Engineer: The target is ribosomal silencing factor RsfS, from a Chloroflexota bacterium.

Target sequence: MERPRRVKSPRKLPRKAEPQGILDFAHLAIDAVESKKGSAIVLLDVRNLSMFTDYFLICSGESERQIKAIAGGVQEALDTGGLRRLGHEGSAESGWVLLDYGDLMVHIFAPEQRDYYDLEELWKEAPRVVTIQ

Starting binder sequence: RIKLRNYIKREFDRLLARLGVEEEEEEEEEEVEEYEVVITKAQKKTLKRAFRRLLKDFAKENKLDLKIVLLQAEKIFIEDNFSRRLRIVQ

Folding the sequences together gives this model.
Amino acid sequence: MERPRRVKSPRKLPRKAEPQGILDFAHLAIDAVESKKGSAIVLLDVRNLSMFTDYFLICSGESERQIKAIAGGVQEALDTGGLRRLGHEGSAESGWVLLDYGDLMVHIFAPEQRDYYDLEELWKEAPRVVTIQ
Amino acid sequence: RIKLRNYIKREFDRLLARLGVEEEEEEEEEEVEEYEVVITKAQKKTLKRAFRRLLKDFAKENKLDLKIVLLQAEKIFIEDNFSRRLRIVQ
């Protein structure tokens, strides 16, 4: 009686779902914003409107500490997901942080700065992929 | 402002020429009707990357806040219909 050969299925354990495109990374960033209690989350599809990027993620933090937490959470989530950050501008102290991921731009605002700069009016014709209060 | 708008227009034309994108004939005597520059997805990606570098350089040269420069550049692109001048093929 021939001992059955242990045939290892070429199928490995299910791989962790990798973010496959920039939109998947945007959803990872949104989850991070929510985990840090960020608010007024909008994801705008600007692929047909912007010459610089494909998506804008805009959200609010109510305090300097919360803005720092949101920015850190987004950076950790996207780094873990394999998306390299290309730039970081502004500061929580200023009320406006921009995280540049290339095809995704993440804007984290204090409410007063968000109202002042009004990016959403600029992009009012962009489809809103996500809107979360 | 006007300096950023002129910078963008100049560098846009230069980048198109470097990509070998042929511009269609322009009306010399009248305001040109909206025309399309046909580019590939790869060319758009190259343009996108080049513009971001150009704006970073502009902000540094003029000691400006990059966030503000990017915002103003987006406003200029909308005002001047830059995005509607490009059509992506395959």

Analyst: Nothing here is measured: the complexes are computed models, and each binding effect is a prediction judged from how well the modelled interface holds up.

Engineer: First, L55->F + E74->W on the starting design. Binder L55 is on helix 2 against the target's F52. Binder E74 is on helix 3, hydrogen-bonded to target S50 and touching F52 and W123. Is the effect on affinity positive, negative, or null?

Analyst: Negative, and by a large margin in the predictions. The model no longer places either new side chain reliably, so there are no new contacts to read. Both replacements add aromatic bulk, and the tryptophan also removes the acid that met S50. Crowding is a plausible reason, but the pair can't be separated. The starting design remains the best design so far.

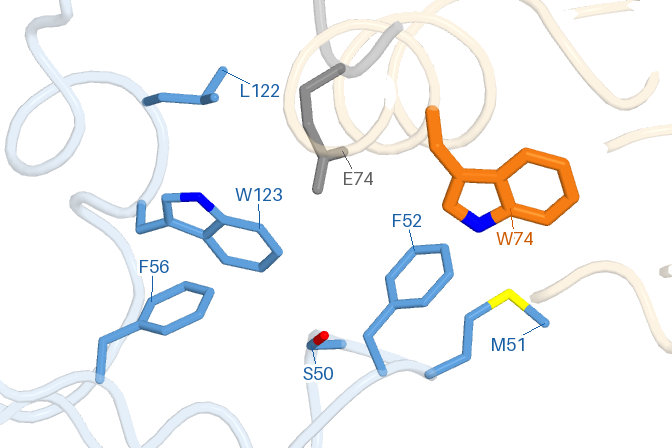
Close-up of E74->W, with the old side chain in gray, the new one in orange and the target's S50, M51, F52, F56, L122 and W123 in blue. Throughout, dashed lines are the polar contacts of just the one model drawn; the text goes by what most predictions agree on, which may be fewer bonds.

Engineer: Next, E22->L + F51->M + S83->M on that same starting design. E22 is in a loop away from the target, F51 is on helix 2 against target M51 and F52, and S83 is in a loop, hydrogen-bonded to the backbone of target L49. Does this variant weaken or strengthen the association of the binder with the target?

Analyst: It is predicted to strengthen it, plainly. Binder M51 keeps F52 but drops the target's own M51. Binder M83 gives up the hydrogen bond and instead spreads over N48, L49, S50 and M51. The larger nonpolar side chain at 83 probably suits that loop, though the three replacements came together and L22 touches nothing. All three are carried forward.

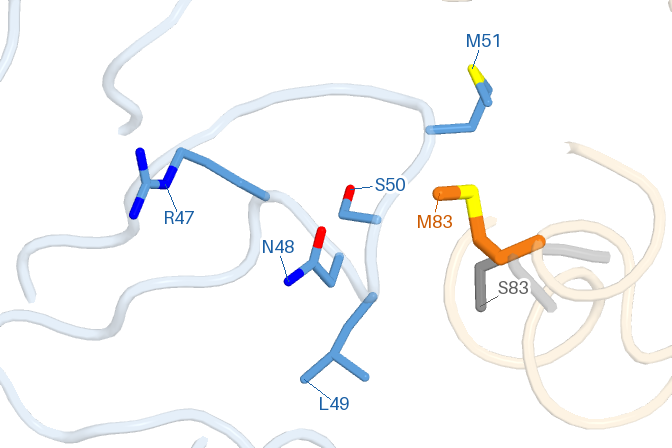
Close-up of S83->M with the target's R47, N48, L49, S50 and M51.

Engineer: Now R52->K alone. This helix 2 arginine hydrogen-bonds to the backbone of target F52 and G102 and lies against both residues. How would the replacement change the interaction with the target?

Analyst: It would strengthen it, according to the model, and again plainly. K52 keeps both backbone hydrogen bonds and its contact with F52, and it gains a salt bridge to the target's D100. Nearby, binder K45 now pairs with D54, while K48 loses its salt bridge to D103. A likely reason is that lysine keeps the positive charge this acidic patch favors in a slimmer side chain. K52 joins the best design so far.

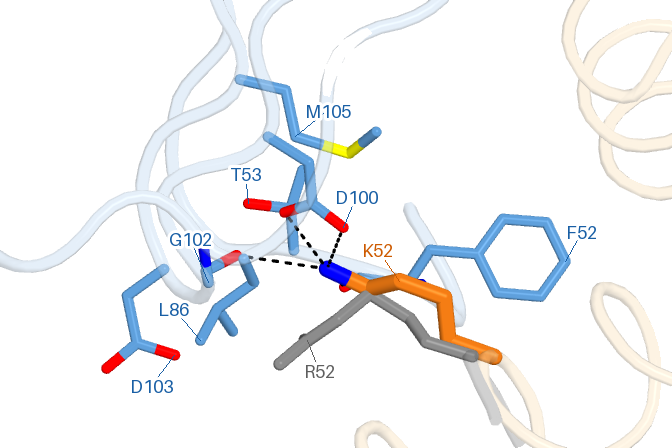
Close-up of R52->K with the target's F52, T53, L86, D100, G102, D103 and M105.

Engineer: Staying on helix 2, K44->M + L47->M. K44 hydrogen-bonds to target N48 and to the backbone of R47, and L47 sits against target M51. Does this cost us anything in binding to the target?

Analyst: No, the prediction is a plain gain. M44 trades its hydrogen bonds for contact with the target's M51, while M47 keeps only a slight touch on that residue. Binder K48 also picks up T53. One inference is that a nonpolar side chain at 44 matches M51 better than a charged one, but the two replacements weren't tried apart. Both are kept.

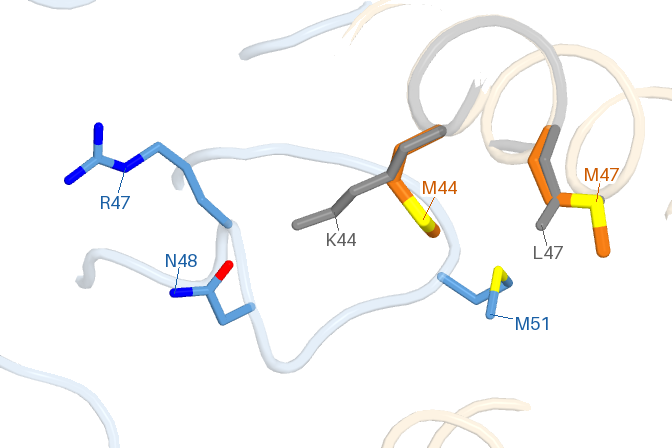
Close-up of K44->M and L47->M with the target's R47, N48 and M51.

Engineer: Then K45->I + L55->V + E74->P. K45, on helix 2, forms salt bridges with target D54 and D103. L55 rests on F52, and E74 hydrogen-bonds to S50 while touching S50, F52 and W123. Is the effect on affinity positive, negative, or null?

Analyst: Negative, and the predicted loss is large. The model can't settle on a reliable placement for any of the three new side chains. Isoleucine removes a charge that faced two acids, and proline is a poor fit inside a helix, so either could contribute. The variant doesn't say which matters most. None of it is carried forward.

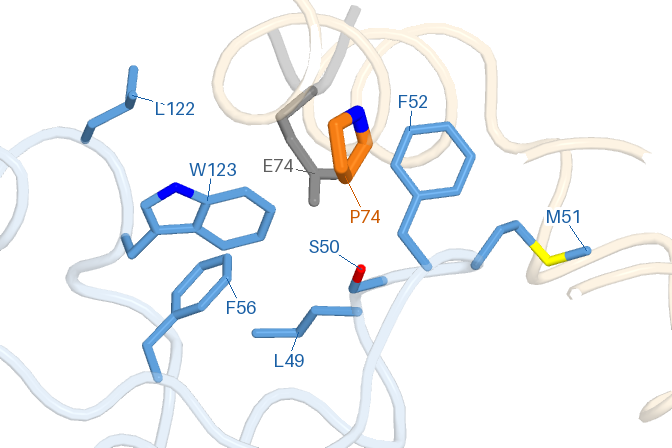
Close-up of E74->P with the target's L49, S50, M51, F52, F56, L122 and W123.

Engineer: On helix 3, K67->N. The lysine reaches across target E89, G90, W96 and L98. Does the variant weaken or strengthen the association?

Analyst: It does neither, as far as the predictions can tell. The shorter asparagine touches only W96. Elsewhere, binder K52 gains contact with M105 and L71 gains W96, while I68 loses W96. Those shifts may offset the lost reach. With no predicted gain, K67 stays in the best design so far.

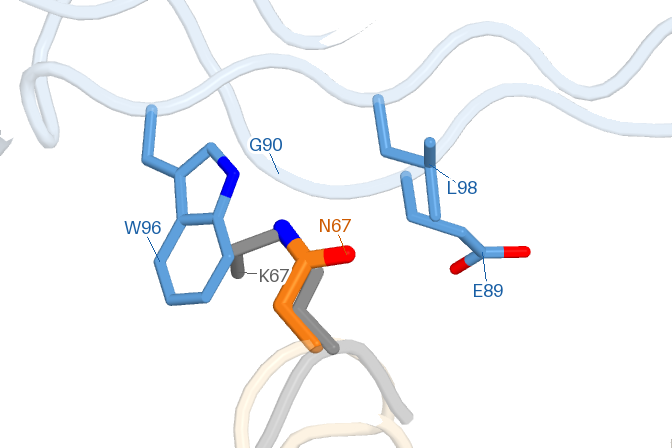
Close-up of K67->N with the target's E89, G90, W96 and L98.

Engineer: Next, I8->V + I68->E. I8 is on helix 1, with no steady contact to the target. I68 is on helix 3, against target W96 and Y117. How would this change the interaction with the target?

Analyst: It would strengthen it, with a plain predicted gain. E68 lets go of W96 but stays against Y117 and adds a hydrogen bond to it. Tyrosine carries a polar hydroxyl, so a polar partner is a reasonable fit. V8 still touches nothing, which makes E68 the likelier contributor, but they weren't tested separately. Both go forward.

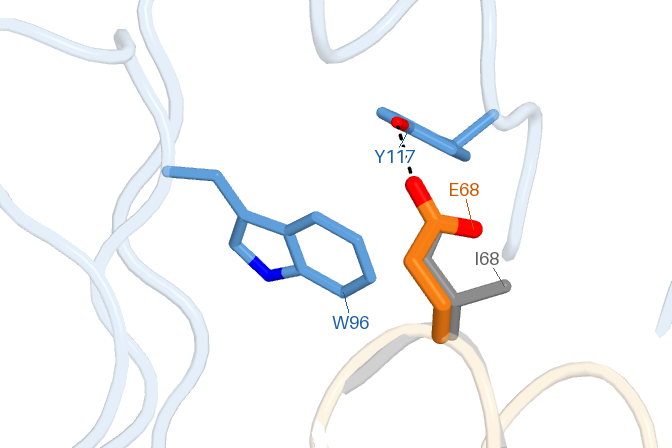
Close-up of I68->E with the target's W96 and Y117.

Engineer: One turn further along helix 3, L71->Q. The leucine lies against target Y117. Does that cost us anything in binding to the target?

Analyst: Yes, binding is predicted to be plainly weaker. Q71 still touches Y117 and even adds L119, so the loss isn't one of local contact. Binder M51 and A73, however, both lose F52. Glutamine's polar end is probably a poorer match for this largely nonpolar surface. L71 stays.

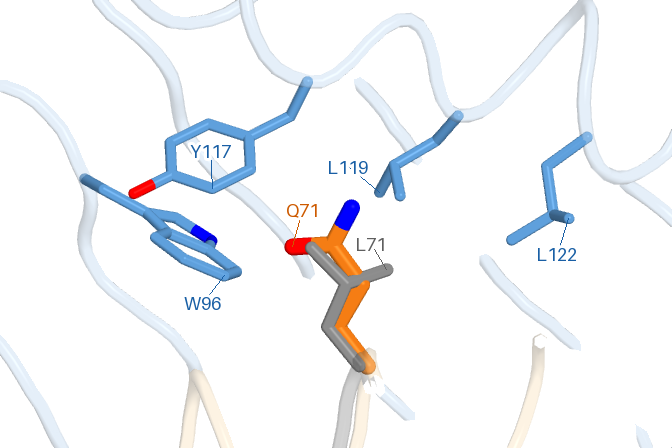
Close-up of L71->Q with the target's W96, Y117, L119 and L122.

Engineer: Away from the interface, L15->I on helix 1. The leucine has no steady contact with the target. Is the effect on affinity positive, negative, or null?

Analyst: Null, in the predictions. I15 makes no steady contact either. Contacts with the target's M51 pass from binder M44 to M47, and K52 no longer rests against D100. These are small rearrangements, in keeping with two nonpolar side chains of the same size. L15 is retained.

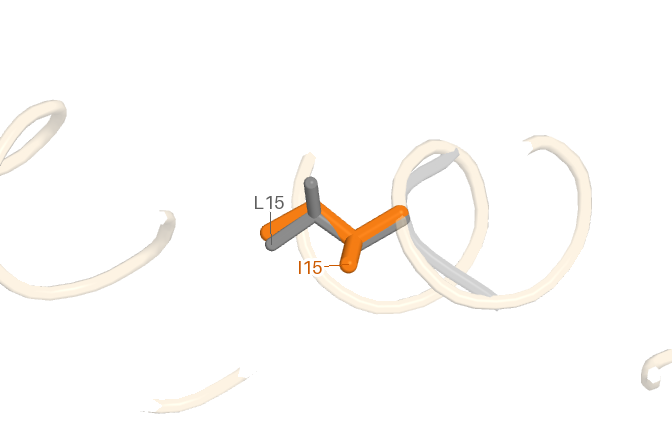
Close-up of L15->I, with no target residue close enough to be drawn.

Engineer: Another one off the interface: K41->Q, on helix 2, where the lysine has no steady target contact. Does it weaken or strengthen the association?

Analyst: Neither, by prediction. Q41 is just as free of the target as K41 was, and no other contact changes. Losing a positive charge here appears not to matter. The best design so far is unchanged.

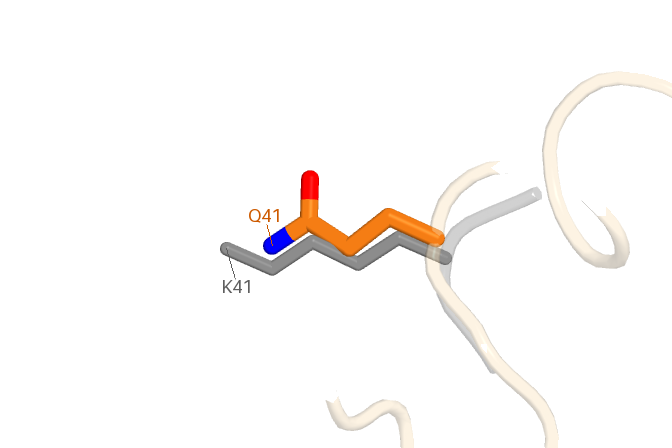
Close-up of K41->Q, with no target residue close enough to be drawn.

Engineer: Over to strand 2 and I88->H. The isoleucine only grazes target R47 and N48. How would this replacement change the interaction with the target?

Analyst: It would weaken it, plainly, in the model's view. H88 keeps a faint touch on N48 and loses R47, and binder M44 comes away from the target's M51. These are slim changes, and they don't fully explain the result. I88 stays.

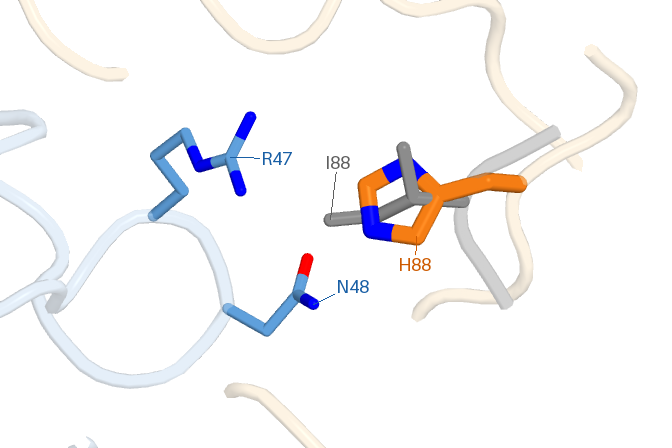
Close-up of I88->H with the target's R47 and N48.

Engineer: Back to position 67 on helix 3, now K67->V. The lysine is still spread over target E89, G90, W96 and L98. Does valine cost us anything in binding to the target?

Analyst: Yes, a large loss is predicted. V67 keeps W96 and gains Y117, but E89, G90 and L98 go, and binder E68 loses its contact with Y117. Lost reach can't be the whole reason, since N67 gave up the same three residues without a predicted penalty. More likely, this spot needs a polar side chain, which asparagine has and valine lacks. K67 remains.

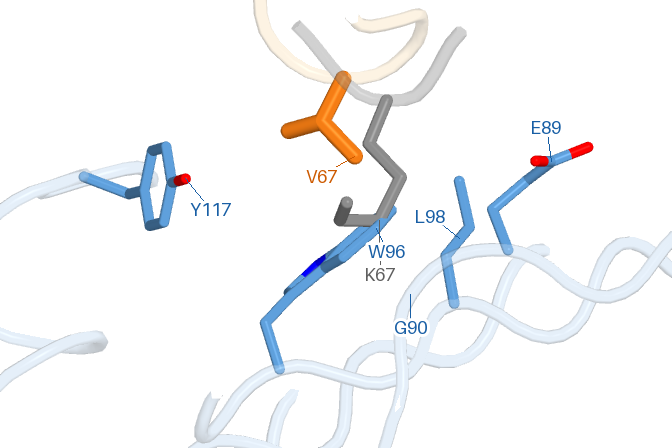
Close-up of K67->V with the target's E89, G90, W96, L98 and Y117.

Engineer: Two on helix 3 together, E74->W + F77->H. E74 hydrogen-bonds to target S50 and touches S50, F52 and W123, while F77 rests on M51 and F52. Is the effect on affinity positive, negative, or null?

Analyst: Negative, with a large predicted drop, despite many new contacts. W74 touches F52, F56, W96, M105, H107, L119 and W123, but the hydrogen bond to S50 is gone. H77 hydrogen-bonds to the backbone of L49 and M51. Meanwhile, binder K52 loses its hydrogen bond to the backbone of F52. Extra contact evidently doesn't make up for what is disturbed, though the blame can't be divided between the two. Neither is kept.

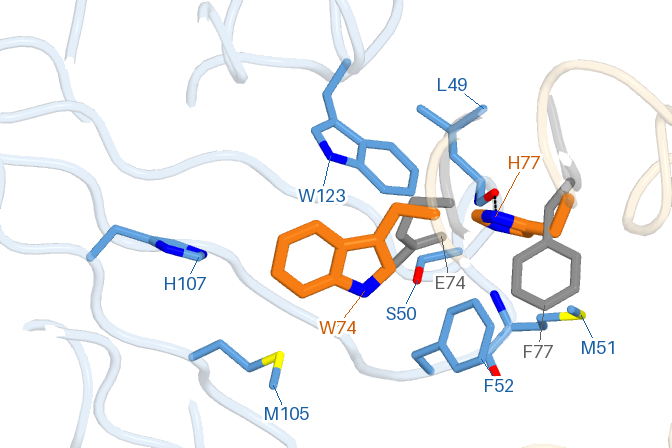
Close-up of E74->W and F77->H with the target's L49, S50, M51, F52, M105, H107 and W123.

Engineer: Then K67->R + K75->I, also on helix 3. K67 has the contacts already described, and K75 lies against target L122. Does this variant weaken or strengthen the association?

Analyst: It is predicted to do neither. R67 holds all four of lysine's contacts and adds hydrogen bonds to S94 and to the backbone of W96. I75 still rests on L122. The new hydrogen bonds bring no predicted gain, and a small effect from one replacement could be hiding behind the other. Both lysines stay.

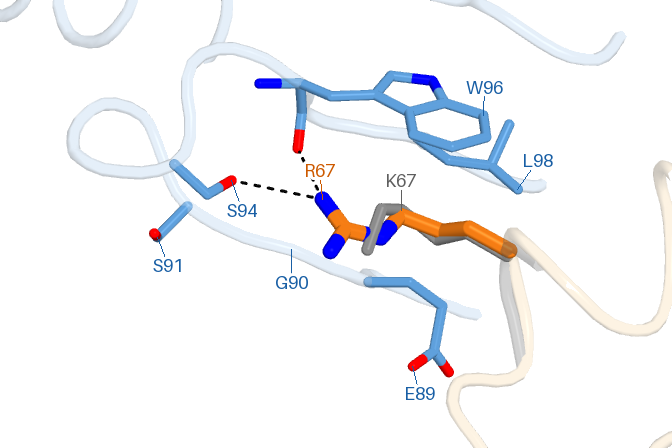
Close-up of K67->R with the target's E89, G90, S91, S94, W96 and L98.

Engineer: Near the start of the chain, K3->S. This loop lysine has no steady target contact. How would the replacement change the interaction with the target?

Analyst: It would strengthen it, and the predicted gain is plain. The contacts don't show why: S3 doesn't touch the target either, and nothing else at the interface changes. S3 is carried forward.

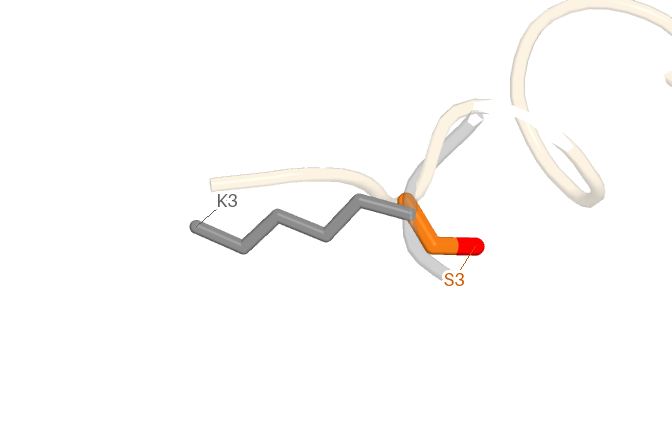
Close-up of K3->S, with no target residue close enough to be drawn.

Engineer: Last, M44->D + K52->L on helix 2. M44 sits against target M51. K52 forms a salt bridge with D100, hydrogen-bonds to the backbone of F52 and G102, and touches F52, D100 and M105. Does this cost us anything in binding to the target?

Analyst: Yes, plainly weaker binding is predicted. D44 ends up near the target's D54, where like charges should repel. L52 keeps F52 and M105 but loses the salt bridge and both backbone hydrogen bonds. Either change could hurt, and the variant doesn't separate them. It isn't carried forward.

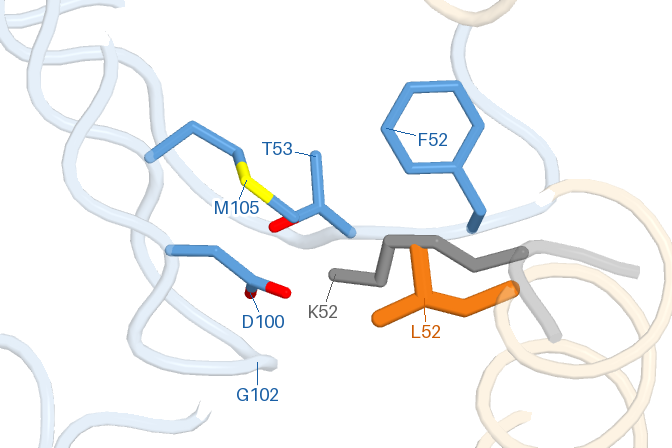
Close-up of K52->L with the target's F52, T53, D100, G102 and M105.

Engineer: So which design finishes on top?

Analyst: The one carrying S3, V8, L22, M44, M47, M51, K52, E68 and M83. It is predicted to be far better than the starting design.

Final binder sequence: RISLRNYVKREFDRLLARLGVLEEEEEEEEEVEEYEVVITKAQMKTMKRAMKRLLKDFAKENKLDLKEVLLQAEKIFIEDNFMRRLRIVQ

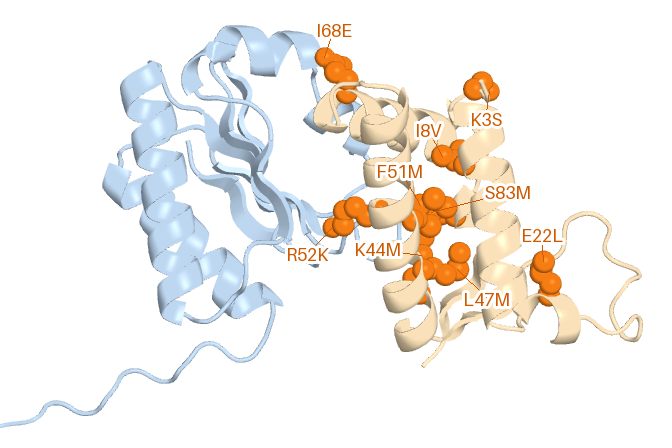
The whole final complex, with the target in pale blue, the binder in pale orange and the side chains that differ from the start as orange spheres.

Engineer: What does this target want from a binder?

Analyst: The predictions favor three things. First, positive charge on helix 2: binder K45, K48 and K52 face the target's acids D54, D100 and D103. Lysine beat arginine at 52 on its own, while leucine there and aspartate at 44 fell short together.

Second, nonpolar side chains around target M51 and F52. Methionine at 44, 51 and 83 arrived in winning groups, so their separate shares are unknown. L55 and F77 also rest here, and replacements there appeared only in losing groups. On helix 3, L71 suits Y117 better than glutamine does.

Third, well-placed polarity on helix 3. E74 meets S50, and every variant replacing it lost heavily, though always alongside other edits. E68 probably helps at Y117. Position 67 tolerates lysine, asparagine and, in a pair, arginine, but not valine.

What to avoid, then, is acid near D54, bulk or proline at 74, and trust in contact number alone. Replacements away from the interface are hard to foresee: S3 helped without a visible reason, while I15 and Q41 did nothing.